Target, a DUF2505 domain-containing protein from Nannocystis (possibly a single domain of it): MKFTIRHPYAIEPEPFWREVFFDHDYNEKLYKKGLEFEAFDVVEETSPPDGRKTRKVRVTPKIDAPAAIRKVLGDSVSYVEEGRLEVAGPNAPKWIARVLPSKLADKTTIKAEMWLERTGPGQSDRVVEFEIEVKMFGVGGMVEKFLEKTMRESYQKAADYTNQWLRANGKASS

Starting binder, a 78-residue minibinder: GEEDEEDEEDEESISPEAAEIVRELMRAFEEAEEYLEENDEDEVTVEFNGITFTVRKNSPSNGMLALALIDEILERDR

Modelled complex:
Amino acid sequence: MKFTIRHPYAIEPEPFWREVFFDHDYNEKLYKKGLEFEAFDVVEETSPPDGRKTRKVRVTPKIDAPAAIRKVLGDSVSYVEEGRLEVAGPNAPKWIARVLPSKLADKTTIKAEMWLERTGPGQSDRVVEFEIEVKMFGVGGMVEKFLEKTMRESYQKAADYTNQWLRANGKASS
Amino acid sequence: GEEDEEDEEDEESISPEAAEIVRELMRAFEEAEEYLEENDEDEVTVEFNGITFTVRKNSPSNGMLALALIDEILERDR
């Protein structure tokens, strides 16, 4: 399935990509404070001279379950996000990413394309186009719909926190 | 988005019994999320097929938790 998420950001596109998106403090706080995850680990990161940055991160959501279940599920809920910055073409700069779950990765595709559209002085829309596919006969569509709902909720939280971080760090406005 | 209902050639078979358990699990998640919204609570504990887990309001962990529990259902089906 495909869907689009759109949220207002209190920053213009150029300073966002230059100063925010790849900032380690922003990303650590976004995941750990904004989304309340257990861990956020940068596995790999490149910053070539032509601006085609790449990043691979491992993310561990918080699980609250009995100890026996937590032992079984703990590593199972971690996932990898990997992406690259596309610096030319429509909507550039555009972040091209995928999410690799620890479980059912062979049946699950989660892809995202993200960019910013200027909406006024000091303002933009963060736009994300998702593609989610779950290859399970008879039930894949139901799981896809649940994942879509989860992504919409998570990205709303992320947008709210991003604007808070921008204000707290003197990055909001123009 | 458009659903890809006719792309069955790429889908993996699961037993009718496993598929029904997956449907019941997804309904349990939906009911938990509805409860959290209606009661303005942050989390709720769910018991499903002898497994106890927590659903968090508006958490990306819910998606990955669902995938992990589905994998467990599929492992038990073998």

The target site combined hydrophobic residues, including Y79, P101, L104, M136, F137, V139, M142, V143 and F146, with charged ones such as D64, K103, K107 and E153. The binder approached it with three helices, a strand and nearby loops. All structures and binding outcomes here came from computation, and none was measured. Each variant was made from, and compared with, the best design so far, called the incumbent. Mutated positions always belong to the binder.

## Variant 1

I to F at position 70, with L to D at position 74, left the binder's predicted hold on the target about as it was. In the third helix, I70 had rested against target L104, M136 and V143; the phenyl ring kept L104 and M136 but lost V143. L74 had only grazed the target, so an aspartate without steady contact probably gave up little.

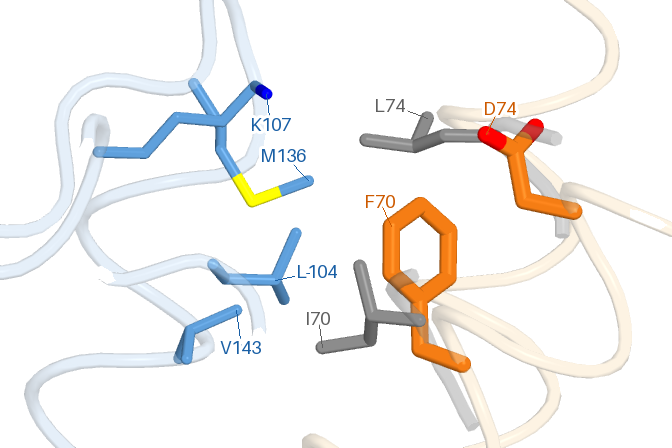
I to F at position 70 and L to D at position 74 beside target L104, K107, M136 and V143, with old side chains gray, new ones orange and target residues blue. Here and below, any dashes link polar atoms that lie close in one sampled model; the text counts only contacts that most of the models share.

## Variant 2

E to V at position 2 and D to H at position 71 left the modelled complex about equally stable. Position 2, near the binder's N terminus, went from slight contact to no steady contact. H71 still lay against target K103 and L104 but lacked the aspartate's salt bridge to K103, suggesting that this ion pair contributed little.

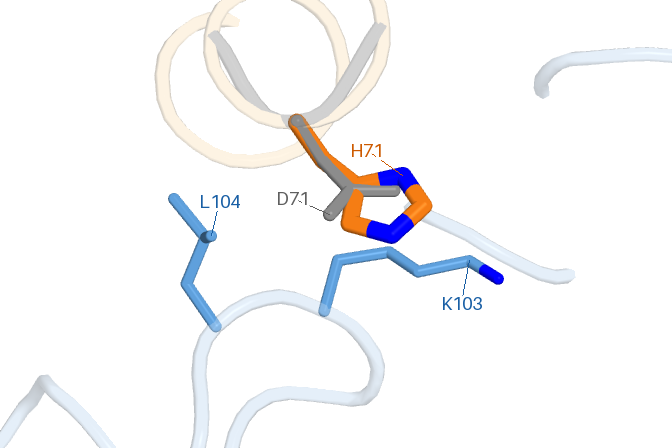
D to H at position 71, with target K103 and L104.

## Variant 3

I to Y at position 51, together with M to F at position 64, had no clear effect on predicted binding. On the binder's second strand, Y51 retained only a trace of the isoleucine's contact with target I69. In the third helix, F64 stayed against target V77 and Y79 and exchanged P101 for V99, trading one nonpolar neighbour for another.

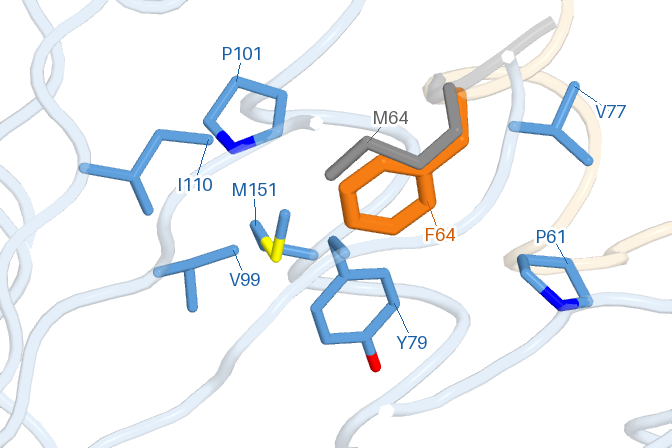
M to F at position 64, among target P61, V77, Y79, V99, P101, I110 and M151.

## Variant 4

Our calculations indicated that M to L at position 26 and D to A at position 71 were neutral toward complex formation. In the second helix, leucine matched methionine's contacts with target M142, V143 and F146, as suited a similarly sized hydrophobe. A71 remained against target K103 and L104, and the salt bridge again appeared dispensable.

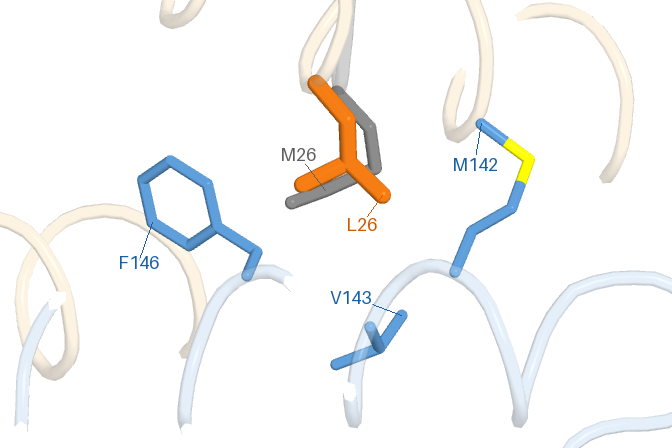
M to L at position 26, with target M142, V143 and F146.

## Variant 5

Following D to K at position 7 and A to F at position 19, predicted binding was reduced. K7 removed a like-charge approach to target E133 but formed no steady contact. In the second helix, A19 had just reached target V139, whereas F19 lay against G138 and V139. Both changes looked benign, so the contacts did not explain the loss.

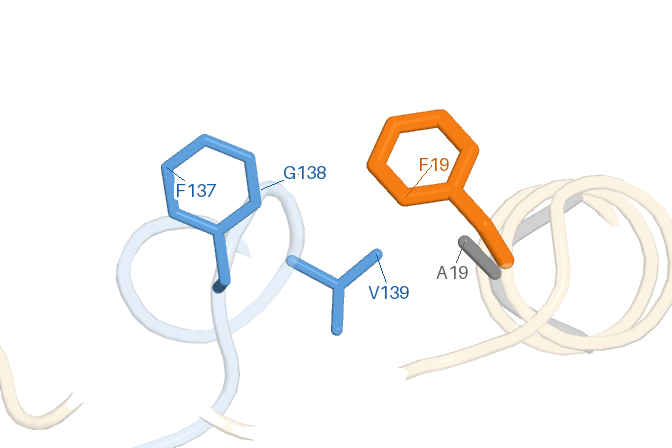
A to F at position 19, with target F137, G138 and V139.

## Variant 6

In predicted binding, E to Q at position 43 with L to W at position 67 was a step backward from the incumbent. Q43 removed a like-charge approach to target D64. In the third helix, W67 kept the leucine's partners, target P101 and L104, and added T108, V143 and L147. Meanwhile binder M26 lost target V143, and binder T54 lost a hydrogen bond to the D64 backbone. The bulky indole may have shifted the binder, although its effect was not isolated.

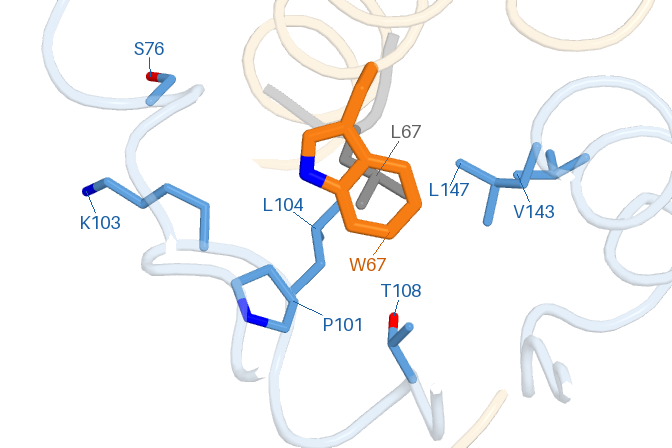
L to W at position 67, among target S76, P101, K103, L104, T108, V143 and L147.

## Variant 7

E to D at position 8 and L to A at position 74 left the computed grip on the target essentially unchanged. In the first helix, position 8 exchanged contact with target F137 for a salt bridge to K135. A74 merely brushed target M136, where leucine had also brushed L104 and K107. As in variant 1, the leucine seemed expendable.

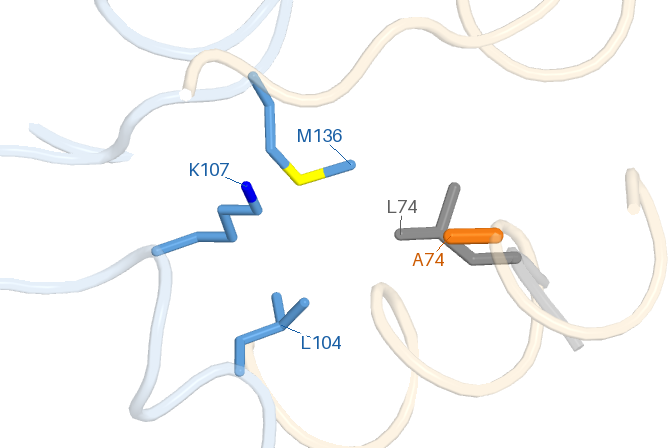
L to A at position 74, with target L104, K107 and M136.

## Variant 8

F to D at position 53, combined with N to F at position 62, strongly destabilized the modelled complex. F53 had scarcely met the target, but its replacement put a carboxylate near target D64 and may have disturbed the binder's own strand packing. Neighbouring binder T54 lost its packing and a hydrogen bond with D64. In the third helix, F62 kept the asparagine's contact with target F146 and added T150. The loss could not be assigned to either mutation alone.

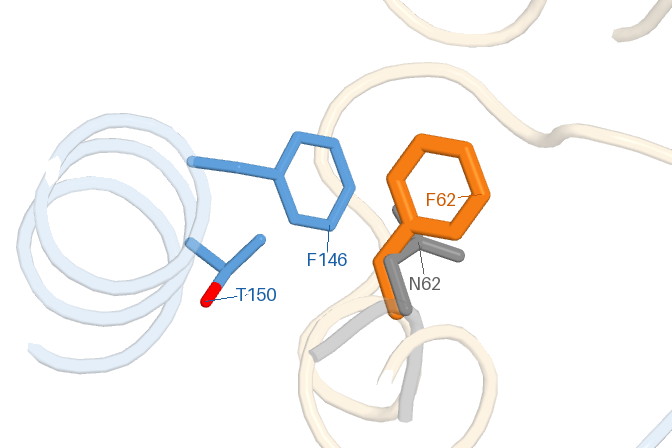
N to F at position 62, with target F146 and T150.

## Variant 9

G to D at position 1 and D to G at position 10 had no appreciable predicted effect. Position 1 made no steady target contact in either form, and G10 gave up only a glancing contact with target K135. Both apparently lay at the margins of binding.

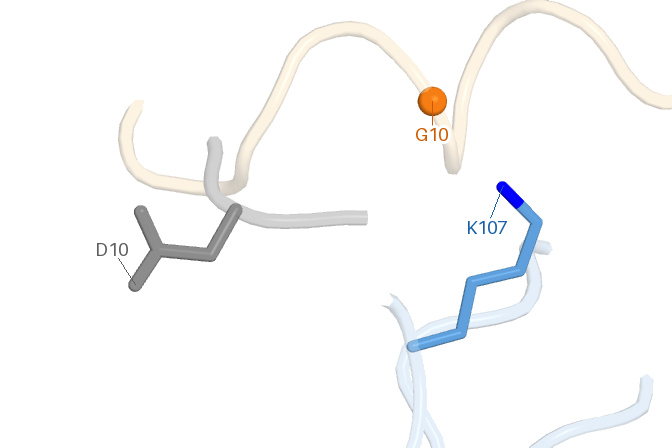
D to G at position 10 near target K107, with the old binder laid onto the new pose.

## Variant 10

The calculations indicated that E to D at position 11 and N to F at position 62 disfavored complex formation. E11 had lain against target K135, M136 and F137 and hydrogen-bonded to the F137 backbone; the shorter aspartate kept only K135. F62 contacted target F146, as asparagine had. Lost reach at position 11 was a plausible cause, but F62, shared with variant 8, was also suspect.

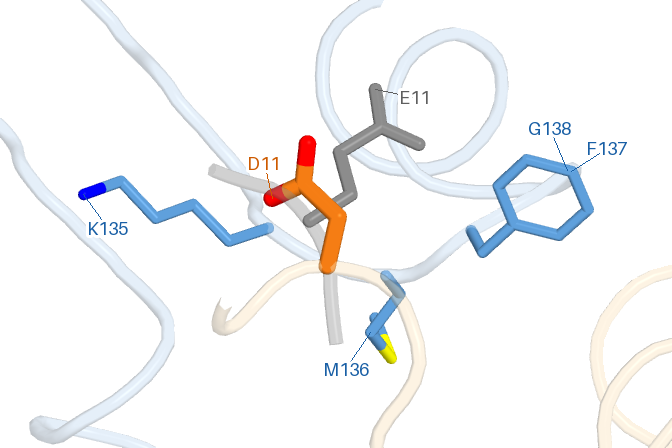
E to D at position 11, with target K135, M136, F137 and G138.

## Variant 11

After E to D at position 12 and M to L at position 64, predicted binding was enhanced. In the loop after the first helix, E12 had formed a salt bridge with target K107 while lying near the like-charged D106. D12 left both and made a backbone-to-backbone hydrogen bond with target F137. L64 kept target Y79 and exchanged V77 and P101 for P61. Relieved repulsion or a better fit of the branched leucine could have accounted for the gain. Both mutations were carried forward in the new incumbent.

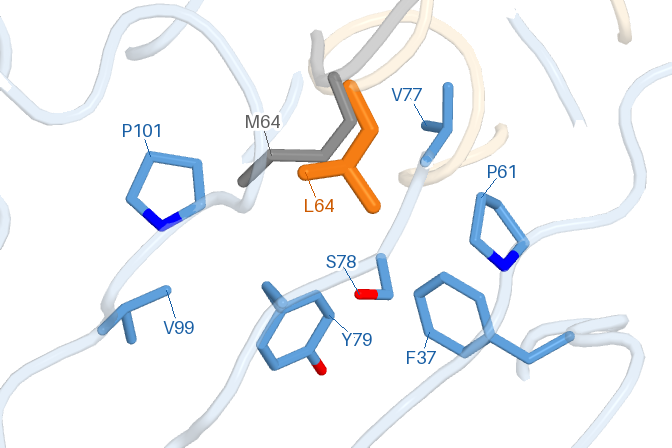
M to L at position 64, among target F37, P61, V77, S78, Y79, V99 and P101.

## Variant 12

E to D at position 8 with M to Y at position 26 was a setback in predicted binding. Neither acid at position 8 made steady target contact. Y26 met target M142, V143 and F146, just as methionine had, while binder E33 lost F146 and binder A68 lost K103. Since D8 had been tolerated in variant 7, tyrosine was the likelier cause, perhaps being too bulky or polar for a patch that had accepted leucine.

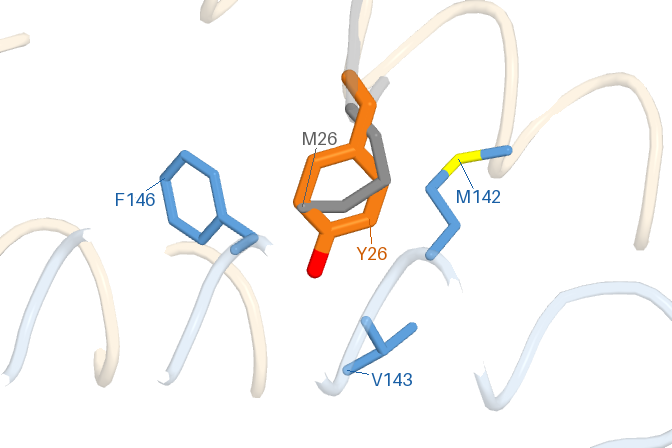
M to Y at position 26, with target M142, V143 and F146.

## Variant 13

A to R at position 19 and N to R at position 58 tightened the predicted hold on the target. Unlike the small alanine, R19 lay along target F137 and V139 and hydrogen-bonded to the F137 backbone. Binder I14 and V22 also gained contact with target M136. In the loop before the third helix, R58 preserved the asparagine's contact with target E153 and its backbone hydrogen bond to K157. Its positive charge may have complemented E153, though no salt bridge appeared. This variant became the incumbent, carrying both arginines forward.

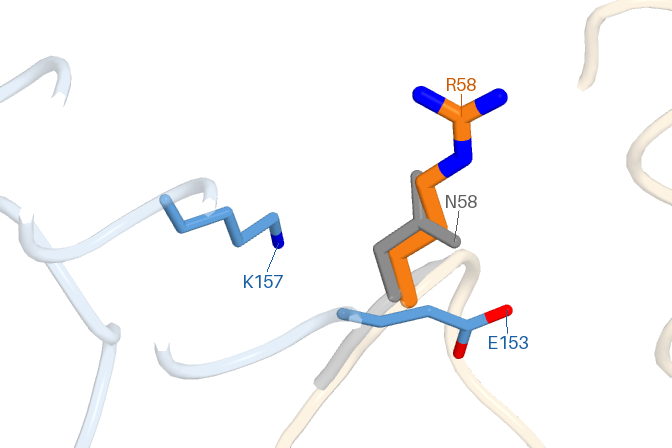
N to R at position 58, with target E153 and K157.

## Variant 14

R to L at position 19 and L to K at position 69 left the stability of the modelled complex about the same. L19 kept target F137 but lost V139 and the hydrogen bond. In the third helix, K69 gave up the leucine's contact with target L73. These interactions therefore seemed inessential, which cautioned against crediting the preceding gain to the R19 hydrogen bond.

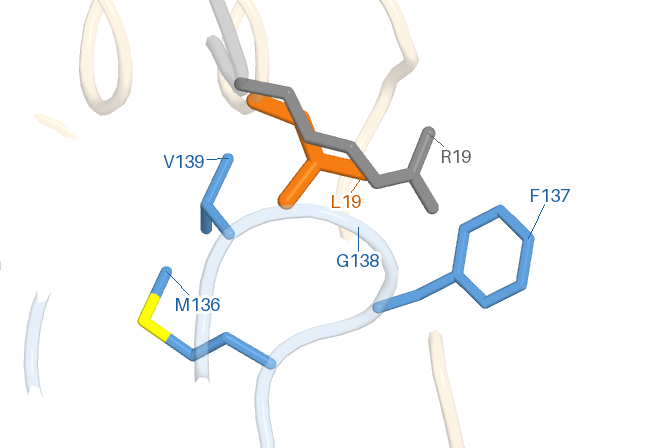
R to L at position 19, with target M136, F137, G138 and V139.

## Variant 15

F to M at position 29, with E to I at position 72, made no clear difference to predicted binding. In the second helix, methionine maintained the phenylalanine's contact with target F146. In the third, I72 kept the glutamate's contact with target V72 and added L73, but this better hydrophobic match brought no evident benefit.

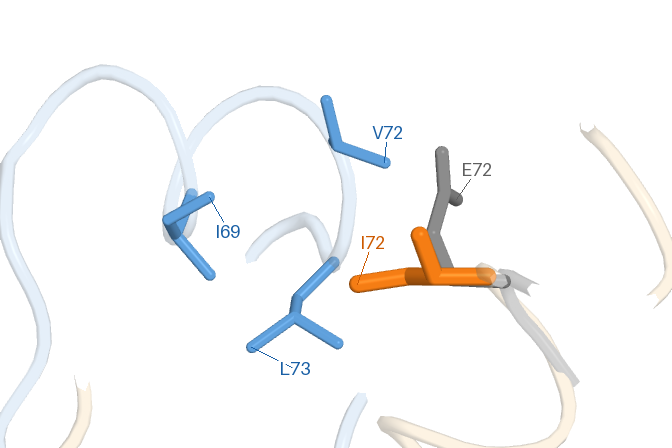
E to I at position 72, with target I69, V72 and L73.

## Final design

Variant 13 was the best design overall. It carried D12, R19, R58 and L64, had a confidently modelled interface, and was predicted to bind better than the starting binder.

Final binder: GEEDEEDEEDEDSISPEAREIVRELMRAFEEAEEYLEENDEDEVTVEFNGITFTVRKRSPSNGLLALALIDEILERDR

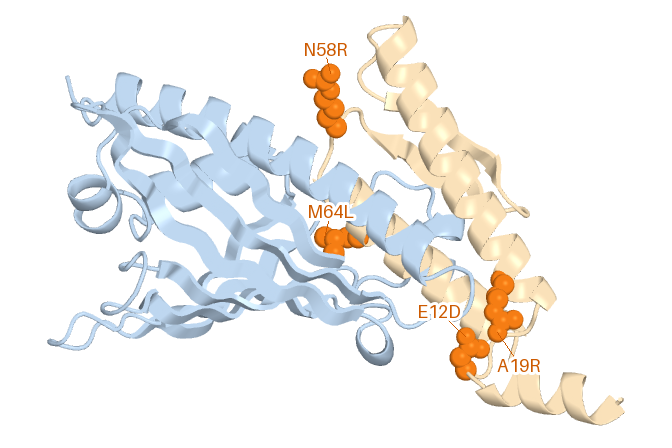
The whole final complex, with the target pale blue, the binder pale orange and side chains that differ from the start as orange spheres.

## What the predictions favored

The predictions favored a hydrophobic centre built on the binder's second and third helices. Binder V22, M26 and F29 covered target M136, V139, M142, V143 and F146. Binder P60 met target L35 and F37, L64 met Y79, and L67 and I70 met L104 and its neighbours. Medium-sized nonpolar side chains suited this centre: methionine or leucine at position 26, and leucine at 64 and 67. Phenylalanine was tolerated at 64 and 70, as was methionine at 29.

At the rim, the favored design had aspartate at binder position 12 and arginine at 19 by the target's F137 loop, and arginine at 58 by target E153. Leucine also served at 19, while positions 69, 71, 72 and 74 accepted changes in chemistry.

The predictions argued against new aromatic rings at binder positions 19, 26, 62 and 67, against aspartate in place of F53 or E11, and possibly against lysine at 7 and glutamine at 43. Because mutations came in pairs, these warnings remained inferences. Additional contacts alone did not ensure better predicted binding.